Minibinder variants against a Xanthomonas antitoxin domain

A tryptophan, grouped with leucines and a phenylalanine in a hydrophobic patch, marked the binding site on the target, the Xanthomonas antitoxin Xre/MbcA/ParS-like toxin-binding domain-containing protein. Variants of a 76-residue minibinder were compared at this site, each against the best design so far, called the current lead. All structures and outcomes came from computational prediction, and no binding was measured.

Target sequence: MPSHPVPAPGQDAAILQLAGLLVPSQEATRWFHHDPIHELGGWTAAQLSRMQRQTQVIAFLQAVLRGERD

Starting binder: LKGMSLREFLELVYKILVGKGLNDDQKKEFQEIISLVGKISAFDVSKKIIKFVHKNMSEEVTEEFPKLLAEWAPAN

Folding the sequences together gives this model.
């Protein structure tokens, strides 16, 4: 029995996986919970996830990995 | 790359990029980013380095750099 409901279907995991390509996992987790994303209204990735805006966070991280050309 | 701090990793990257050809302004720009380690988040430092590479380096280096970062970040 899962003791933790899975809120989104793995999109938080995808966000953390992408952030983990930029920084070590401990720092990716800290970023996810505590760092405002200025490009997305100053919300953290965790806040955006609770707003069901995970696709915008994923797109942001993909743009960072591409050097923000998009 | 294992056991390497962000500062140590960026110092290695700097030496690699100098070997590929950086002018004095580019060397200064990179060193300014290194100087931000510990002053801004590691995520923001990584953003700045990726942008530096896209701005200043060849297409070949730009395509390869995320792979180097992806080897360092998960290993630490």
């Amino acid at each position: 029995m899962p003791s933790h409901p899975v809120p989104a279907p793995g999109q938080d995991a995808a966000i953390l996986q992408l952030a983990g390509l930029l920084v070590p996992s401990q720092e990716a987790t800290r970023w996810f919970h505590h760092d405002p994303i200025h490009e997305l209204g100053g919300w953290t990735a965790a806040q955006l996830s609770r707003m069901q805006r995970q696709t915008q966070v994923i797109a942001f991280l993909q743009a960072v990995l591409r050097g923000e050309r998009d | 790359l294992k056991g390497m701090s962000l500062r140590e990793f960026l110092e290695l990257v700097y030496k690699i990029l100098v070997g590929k050809g950086l002018n004095d302004d580019q060397k200064k720009e990179f060193q300014e980013i290194i100087s931000l380690v510990g002053k801004i988040s590691a995520f923001d430092v990584s953003k700045k380095i990726i942008k530096f590479v896209h701005k200043n380096m060849s297409e070949e280096v730009t395509e390869e750099f995320p792979k180097l970062l992806a080897e360092w970040a998960p290993a630490n």

In the starting model, helix 3 of the binder supplied most of the interface. Its Phe43 lay against target Leu22, Trp31, Phe60 and Leu61, while Ala42, Ser46, Lys47, Ile50 and His54 made contacts along the same helix. Binder Leu69, Trp72 and Ala73 in helix 4, with Asn76 in the loop beyond, covered the target from Leu21 to Pro24.

Step 1. The substitution p.Ala73Ser left the binder's predicted hold on the target far looser than that of the starting design. In helix 4, the alanine had rested against target Leu21 and Val23, whereas serine met Pro24 instead. A hydroxyl probably suited this nonpolar spot less well than a bare methyl group, and the starting design remained the current lead.

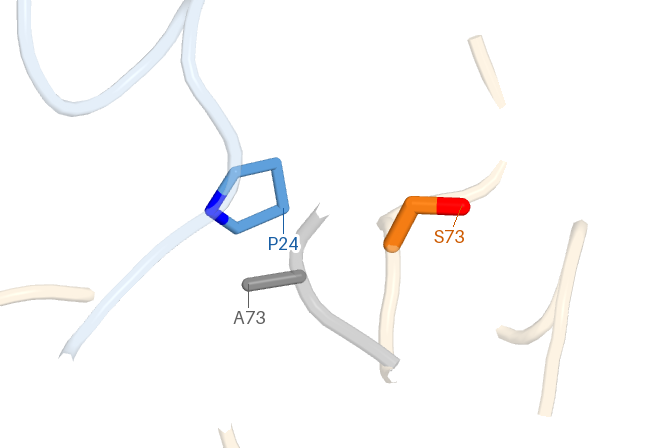
The p.Ala73Ser site near target Pro24, with the old binder laid onto the new pose, the old side chain in gray, the new one in orange and the target in blue. The close-ups each come from a single predicted structure, whose polar contacts are dashed; only those that persist from model to model count as bonds in the text.

Step 2. Computed scoring placed p.Ser41His + p.Leu69Tyr far below the current lead. Binder Ser41, in a loop, had only grazed target Asp35, while Leu69 in helix 4 had leaned on target Leu22. The variant could not be placed reliably, so its contacts were unknown. A bulky tyrosine may have crowded Leu22, but neither substitution was tested alone, and both were dropped.

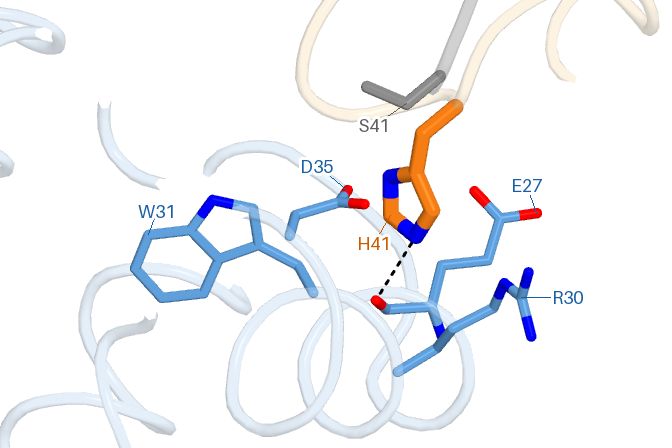
The p.Ser41His site with target Glu27, Arg30, Trp31 and Asp35.

Step 3. With p.Ile50Lys, the design was predicted to rank far below the current lead as a binder. Isoleucine at this helix 3 position had covered target Leu65, and the lysine variant gave no dependable binding geometry. The cost of pressing a charged group against a leucine was a plausible cause. Isoleucine was retained.

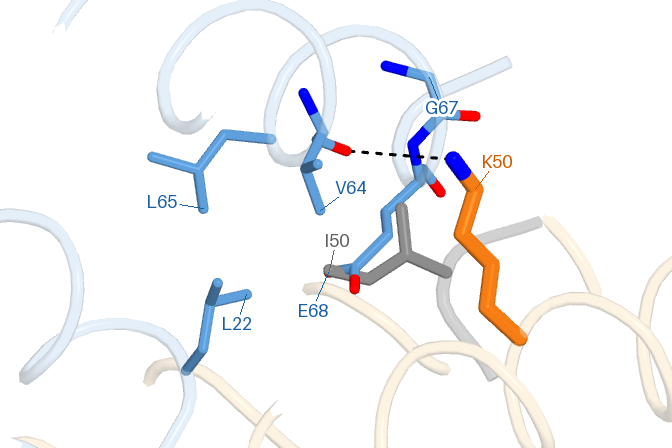
The p.Ile50Lys site with target Leu22, Val64, Leu65, Gly67 and Glu68.

Step 4. For p.Phe43Ser, modelled binding was far lower than for the current lead. The phenylalanine ring had reached from helix 3 into the cluster of target Leu22, Trp31, Phe60 and Leu61. With serine, the position of the binder became uncertain. So small and polar a side chain presumably left the hydrophobic patch unfilled, and phenylalanine stayed.

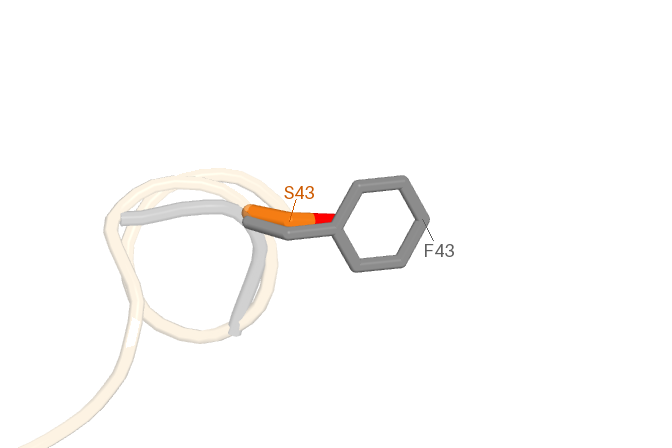
The p.Phe43Ser site, with the old binder laid onto the new pose and no target residue near enough to be drawn.

Step 5. p.Lys47Arg + p.His54Lys: predicted binding improved over the current lead. Both positions lay in helix 3. Binder Arg47 kept the lysine's salt bridge to target Glu39 and its contact with Val64, and added contacts with Phe60 and Asp70, including a hydrogen bond to the Asp70 backbone. Binder Lys54 gave up the histidine's packing and backbone hydrogen bond with target Arg66, stayed against Gly67 and formed a salt bridge with Glu68. Either change could have suited this acidic edge of the site, and this step alone did not separate them. The pair was carried forward as the current lead.

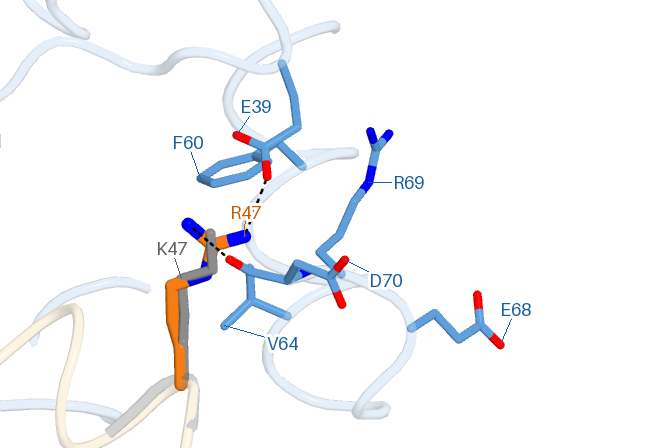
The p.Lys47Arg site with target Glu39, Phe60, Val64, Glu68, Arg69 and Asp70.

Step 6. On this new background, p.Ala73Ser left the modelled hold on the target much looser than that of the current lead. The alanine's contacts with target Leu21 and Val23 disappeared, and serine merely brushed Pro24. The changes in helix 3 had apparently done nothing to make a polar group acceptable here in helix 4, so alanine was kept.

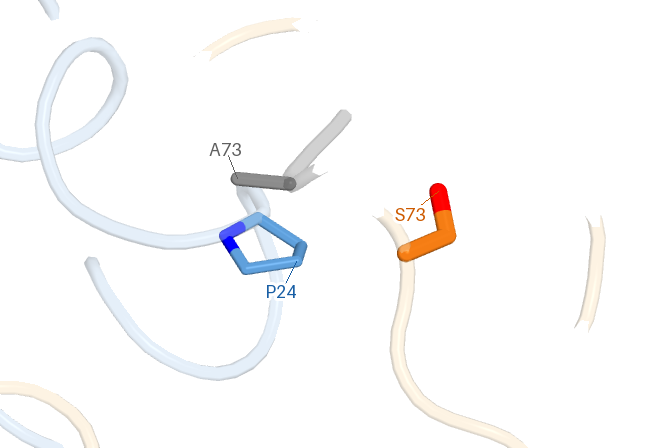
The p.Ala73Ser site beside target Pro24, with the old binder superposed on the new pose.

Step 7. Computed scoring placed p.Lys54His above the current lead. The restored histidine traded the lysine's salt bridge with target Glu68 for packing against Arg66 and a hydrogen bond to its backbone, while still touching Gly67. Binder Arg47 then took up target Glu68, lying against it and forming a salt bridge. This variant became the current lead. It differed from the start only by p.Lys47Arg, which identified arginine as the helpful part of step 5, probably because its broad guanidinium group could engage more of the acidic edge.

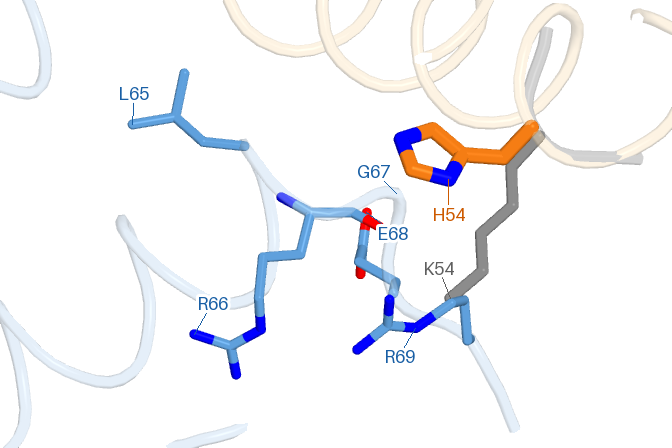
The p.Lys54His site with target Leu65, Arg66, Gly67, Glu68 and Arg69.

Step 8. With p.Lys51Met + p.Leu69Ile, the design was expected to rank far below the current lead as a binder. Lys51 in binder helix 3 had skimmed target Gly67 and Glu68, and methionine skimmed only Gly67. In helix 4, isoleucine contacted target Leu22 as leucine had. These small differences did not explain so large a drop. Lost charge near Glu68 or a beta-branched residue in the helix may have contributed, and neither substitution was kept.

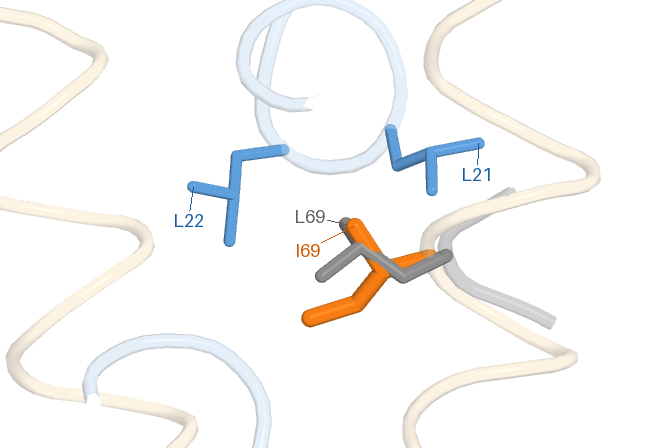
The p.Leu69Ile site with target Leu21 and Leu22.

Step 9. For p.Ala73Ser, now alongside binder Arg47 and His54, predicted binding was far lower than for the current lead. Serine preserved the alanine's contact with target Val23 and hydrogen-bonded to the backbone of Gly20 and Leu21, while binder Arg47 lost its packing against target Glu68. The new bonds perhaps failed to repay the cost of taking a hydroxyl out of water. Alanine again stayed.

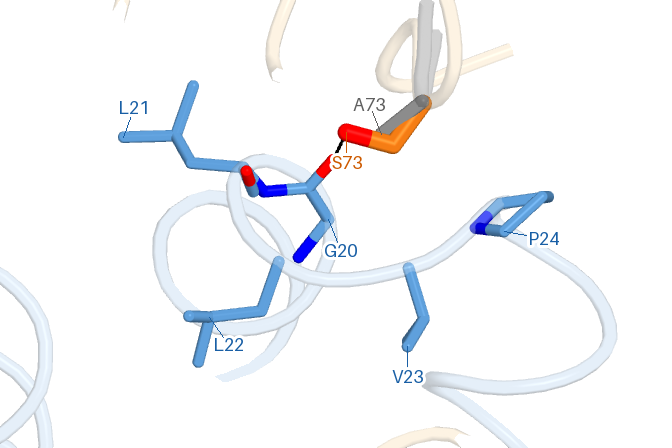
The p.Ala73Ser site with target Gly20, Leu21, Leu22, Val23 and Pro24.

Step 10. p.Ile50Lys + p.Ala73Asp: computed binding deteriorated sharply versus the current lead. Binder Ile50 had sat against target Leu22 and Leu65, and binder Ala73 against target Val23. With charges at both nonpolar contacts, no trustworthy complex emerged and the pair was discarded. Lysine alone had been very damaging in step 3, so the aspartate's share could not be judged.

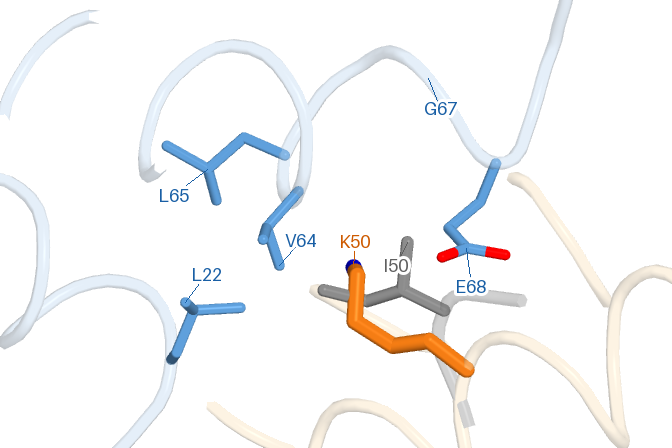
The p.Ile50Lys site among target Leu22, Val64, Leu65, Gly67 and Glu68.

Step 11. The substitution p.Ile50Thr left the predicted hold on the target about as it was. Threonine maintained the contact with target Leu65 but no longer reached Leu22. Being uncharged and beta-branched like isoleucine, it seemed to preserve enough of the shape to serve despite its hydroxyl. The current lead was unchanged.

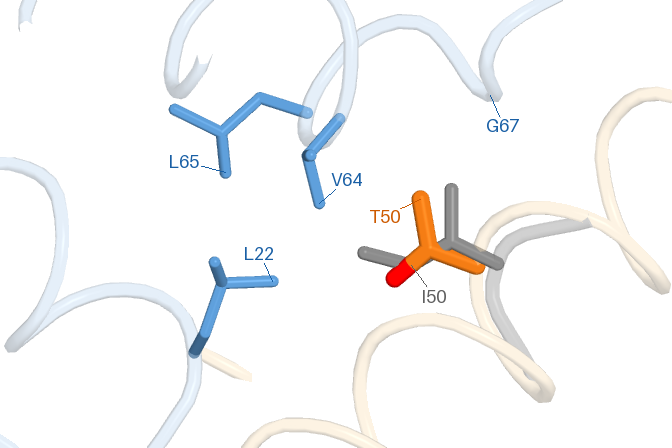
The p.Ile50Thr site with target Leu22, Val64, Leu65 and Gly67.

Step 12. Computed scoring placed p.Pro66Leu above the current lead. The proline, in binder helix 4, had made no consistent contact with the target, and leucine only just reached target Leu65. Other gains appeared in helix 3, where binder Ile50 met target Val64 and binder His54 added hydrogen bonds to the backbone of target Leu65 and Gly67. Proline lacks the amide hydrogen used in helical bonding, so replacing it may have regularized helix 4 and helped its neighbour settle. This variant became the current lead.

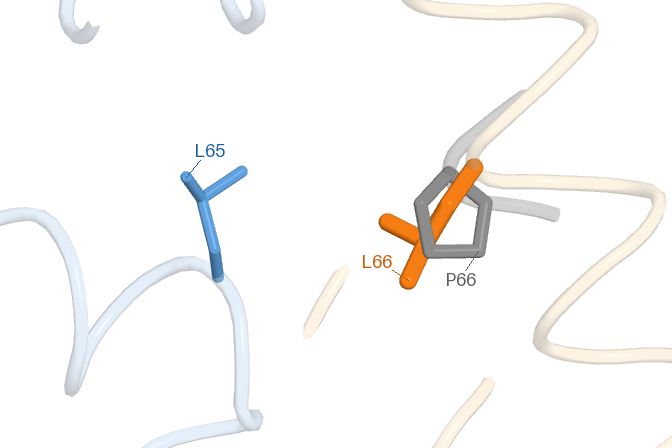
The p.Pro66Leu site with target Leu65.

Step 13. With p.Phe43Tyr + p.Ile50Tyr, the design was predicted to rank far below the current lead as a binder. Binder Phe43 had occupied the patch around target Trp31, and Ile50 had spanned target Leu22, Val64 and Leu65. No reliable arrangement was found for the variant, which was set aside. A buried hydroxyl at position 43, excess bulk at position 50, or both could have been responsible.

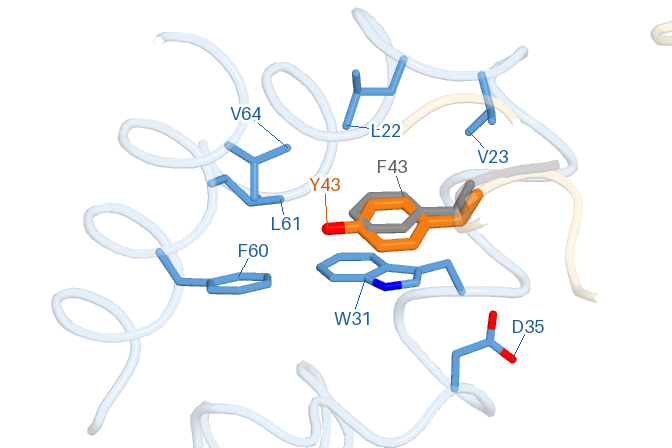
The p.Phe43Tyr site with target residues including Leu22, Trp31, Phe60 and Leu61.

Step 14. For p.Ile50Val, modelled binding was roughly steady. The shorter side chain still touched target Leu65 but lost Leu22 and Val64. Binder His54 also exchanged its hydrogen bond to target Gly67 for a backbone hydrogen bond with Arg69. As with threonine, a compact branched residue against Leu65 appeared sufficient, though the current lead kept isoleucine.

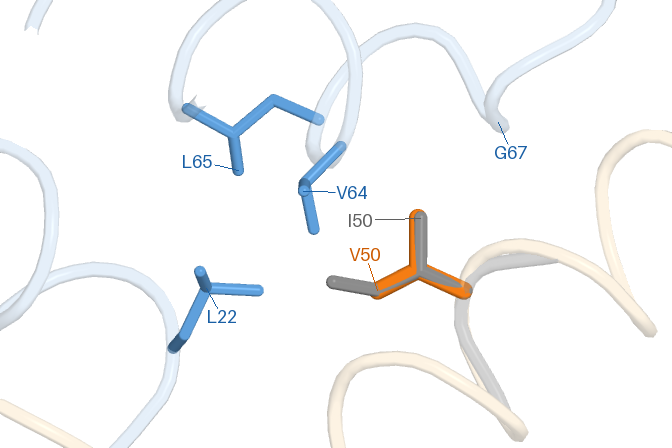
The p.Ile50Val site with target Leu22, Val64, Leu65 and Gly67.

Step 15. p.Ser46Lys + p.Ile50Val: predicted binding deteriorated greatly versus the current lead. Ser46 in binder helix 3 had nestled against target Leu22 and hydrogen-bonded to its backbone, a turn away from the hydrophobic contacts of Ile50. The new complex was too uncertain to interpret. Because valine alone had been tolerated, lysine was the likelier cause, perhaps being too long for such a close approach. The pair was dropped.

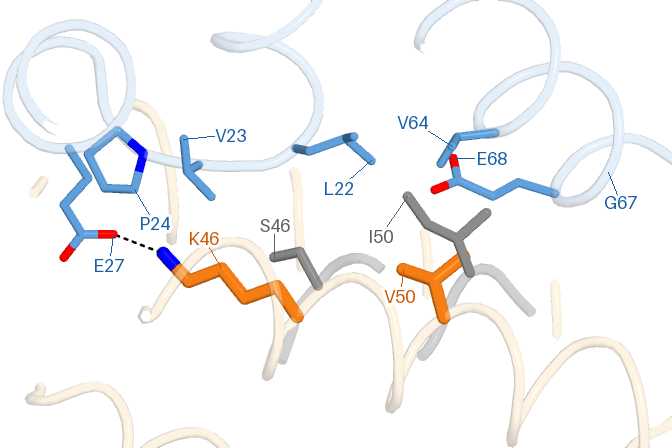
The p.Ser46Lys + p.Ile50Val sites with target residues including Leu22, Val23, Pro24, Glu27 and Val64.

Step 16. The substitution p.Ala70Trp left the computed hold on the target much the same as that of the current lead. In helix 4, alanine had made only glancing contact with target Leu21, and tryptophan lay more fully against it. Binder Ile50 meanwhile lost contact with target Val64, which may have offset the added surface. The substitution was not carried forward.

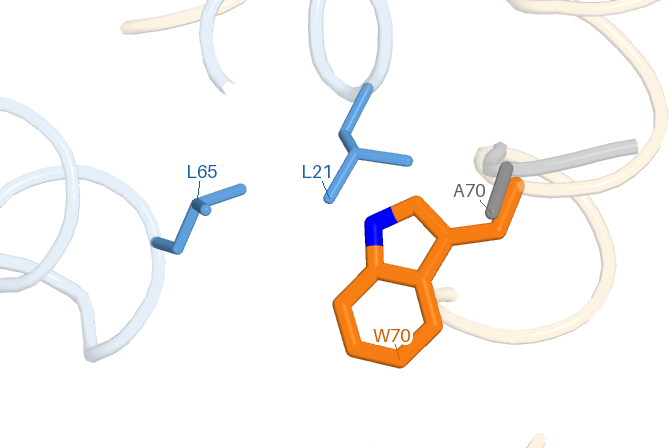
The p.Ala70Trp site with target Leu21 and Leu65.

The best design overall was the one from step 12, which carried p.Lys47Arg + p.Pro66Leu. It was predicted to bind far better than the starting design, and its interface was modelled with confidence.

Final binder: LKGMSLREFLELVYKILVGKGLNDDQKKEFQEIISLVGKISAFDVSRKIIKFVHKNMSEEVTEEFLKLLAEWAPAN

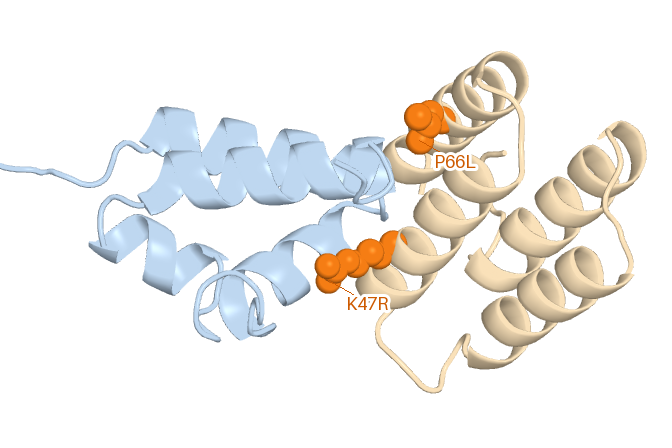
The whole final complex, with the target in pale blue, the binder in pale orange and the side chains that differ from the start as orange spheres.

The predictions favored a hydrophobic centre built on binder Phe43, set against target Leu22, Trp31, Phe60 and Leu61. Binder position 50 needed a compact, uncharged side chain on target Leu65, with isoleucine, valine and threonine about equal. The close approaches to target Leu21, Leu22 and Val23 were best served by small binder residues, serine at 46 and alanine at 73, with leucine retained at 69. At the polar edge, the models preferred binder Arg47 for target Glu39 and Glu68, and binder His54 for the target backbone from Leu65 to Gly67. Leucine was favored over proline at binder position 66.

The predictions argued against serine at binder positions 43 and 73, lysine at 50 and probably lysine at 46. Tyrosine at 43, 50 or 69, isoleucine at 69, histidine at 41, methionine at 51 and aspartate at 73 appeared only in poorly ranked pairs, so the case against each was less certain. In general, the models favored keeping charges on the rim of this site and adding no polar groups against its hydrophobic centre.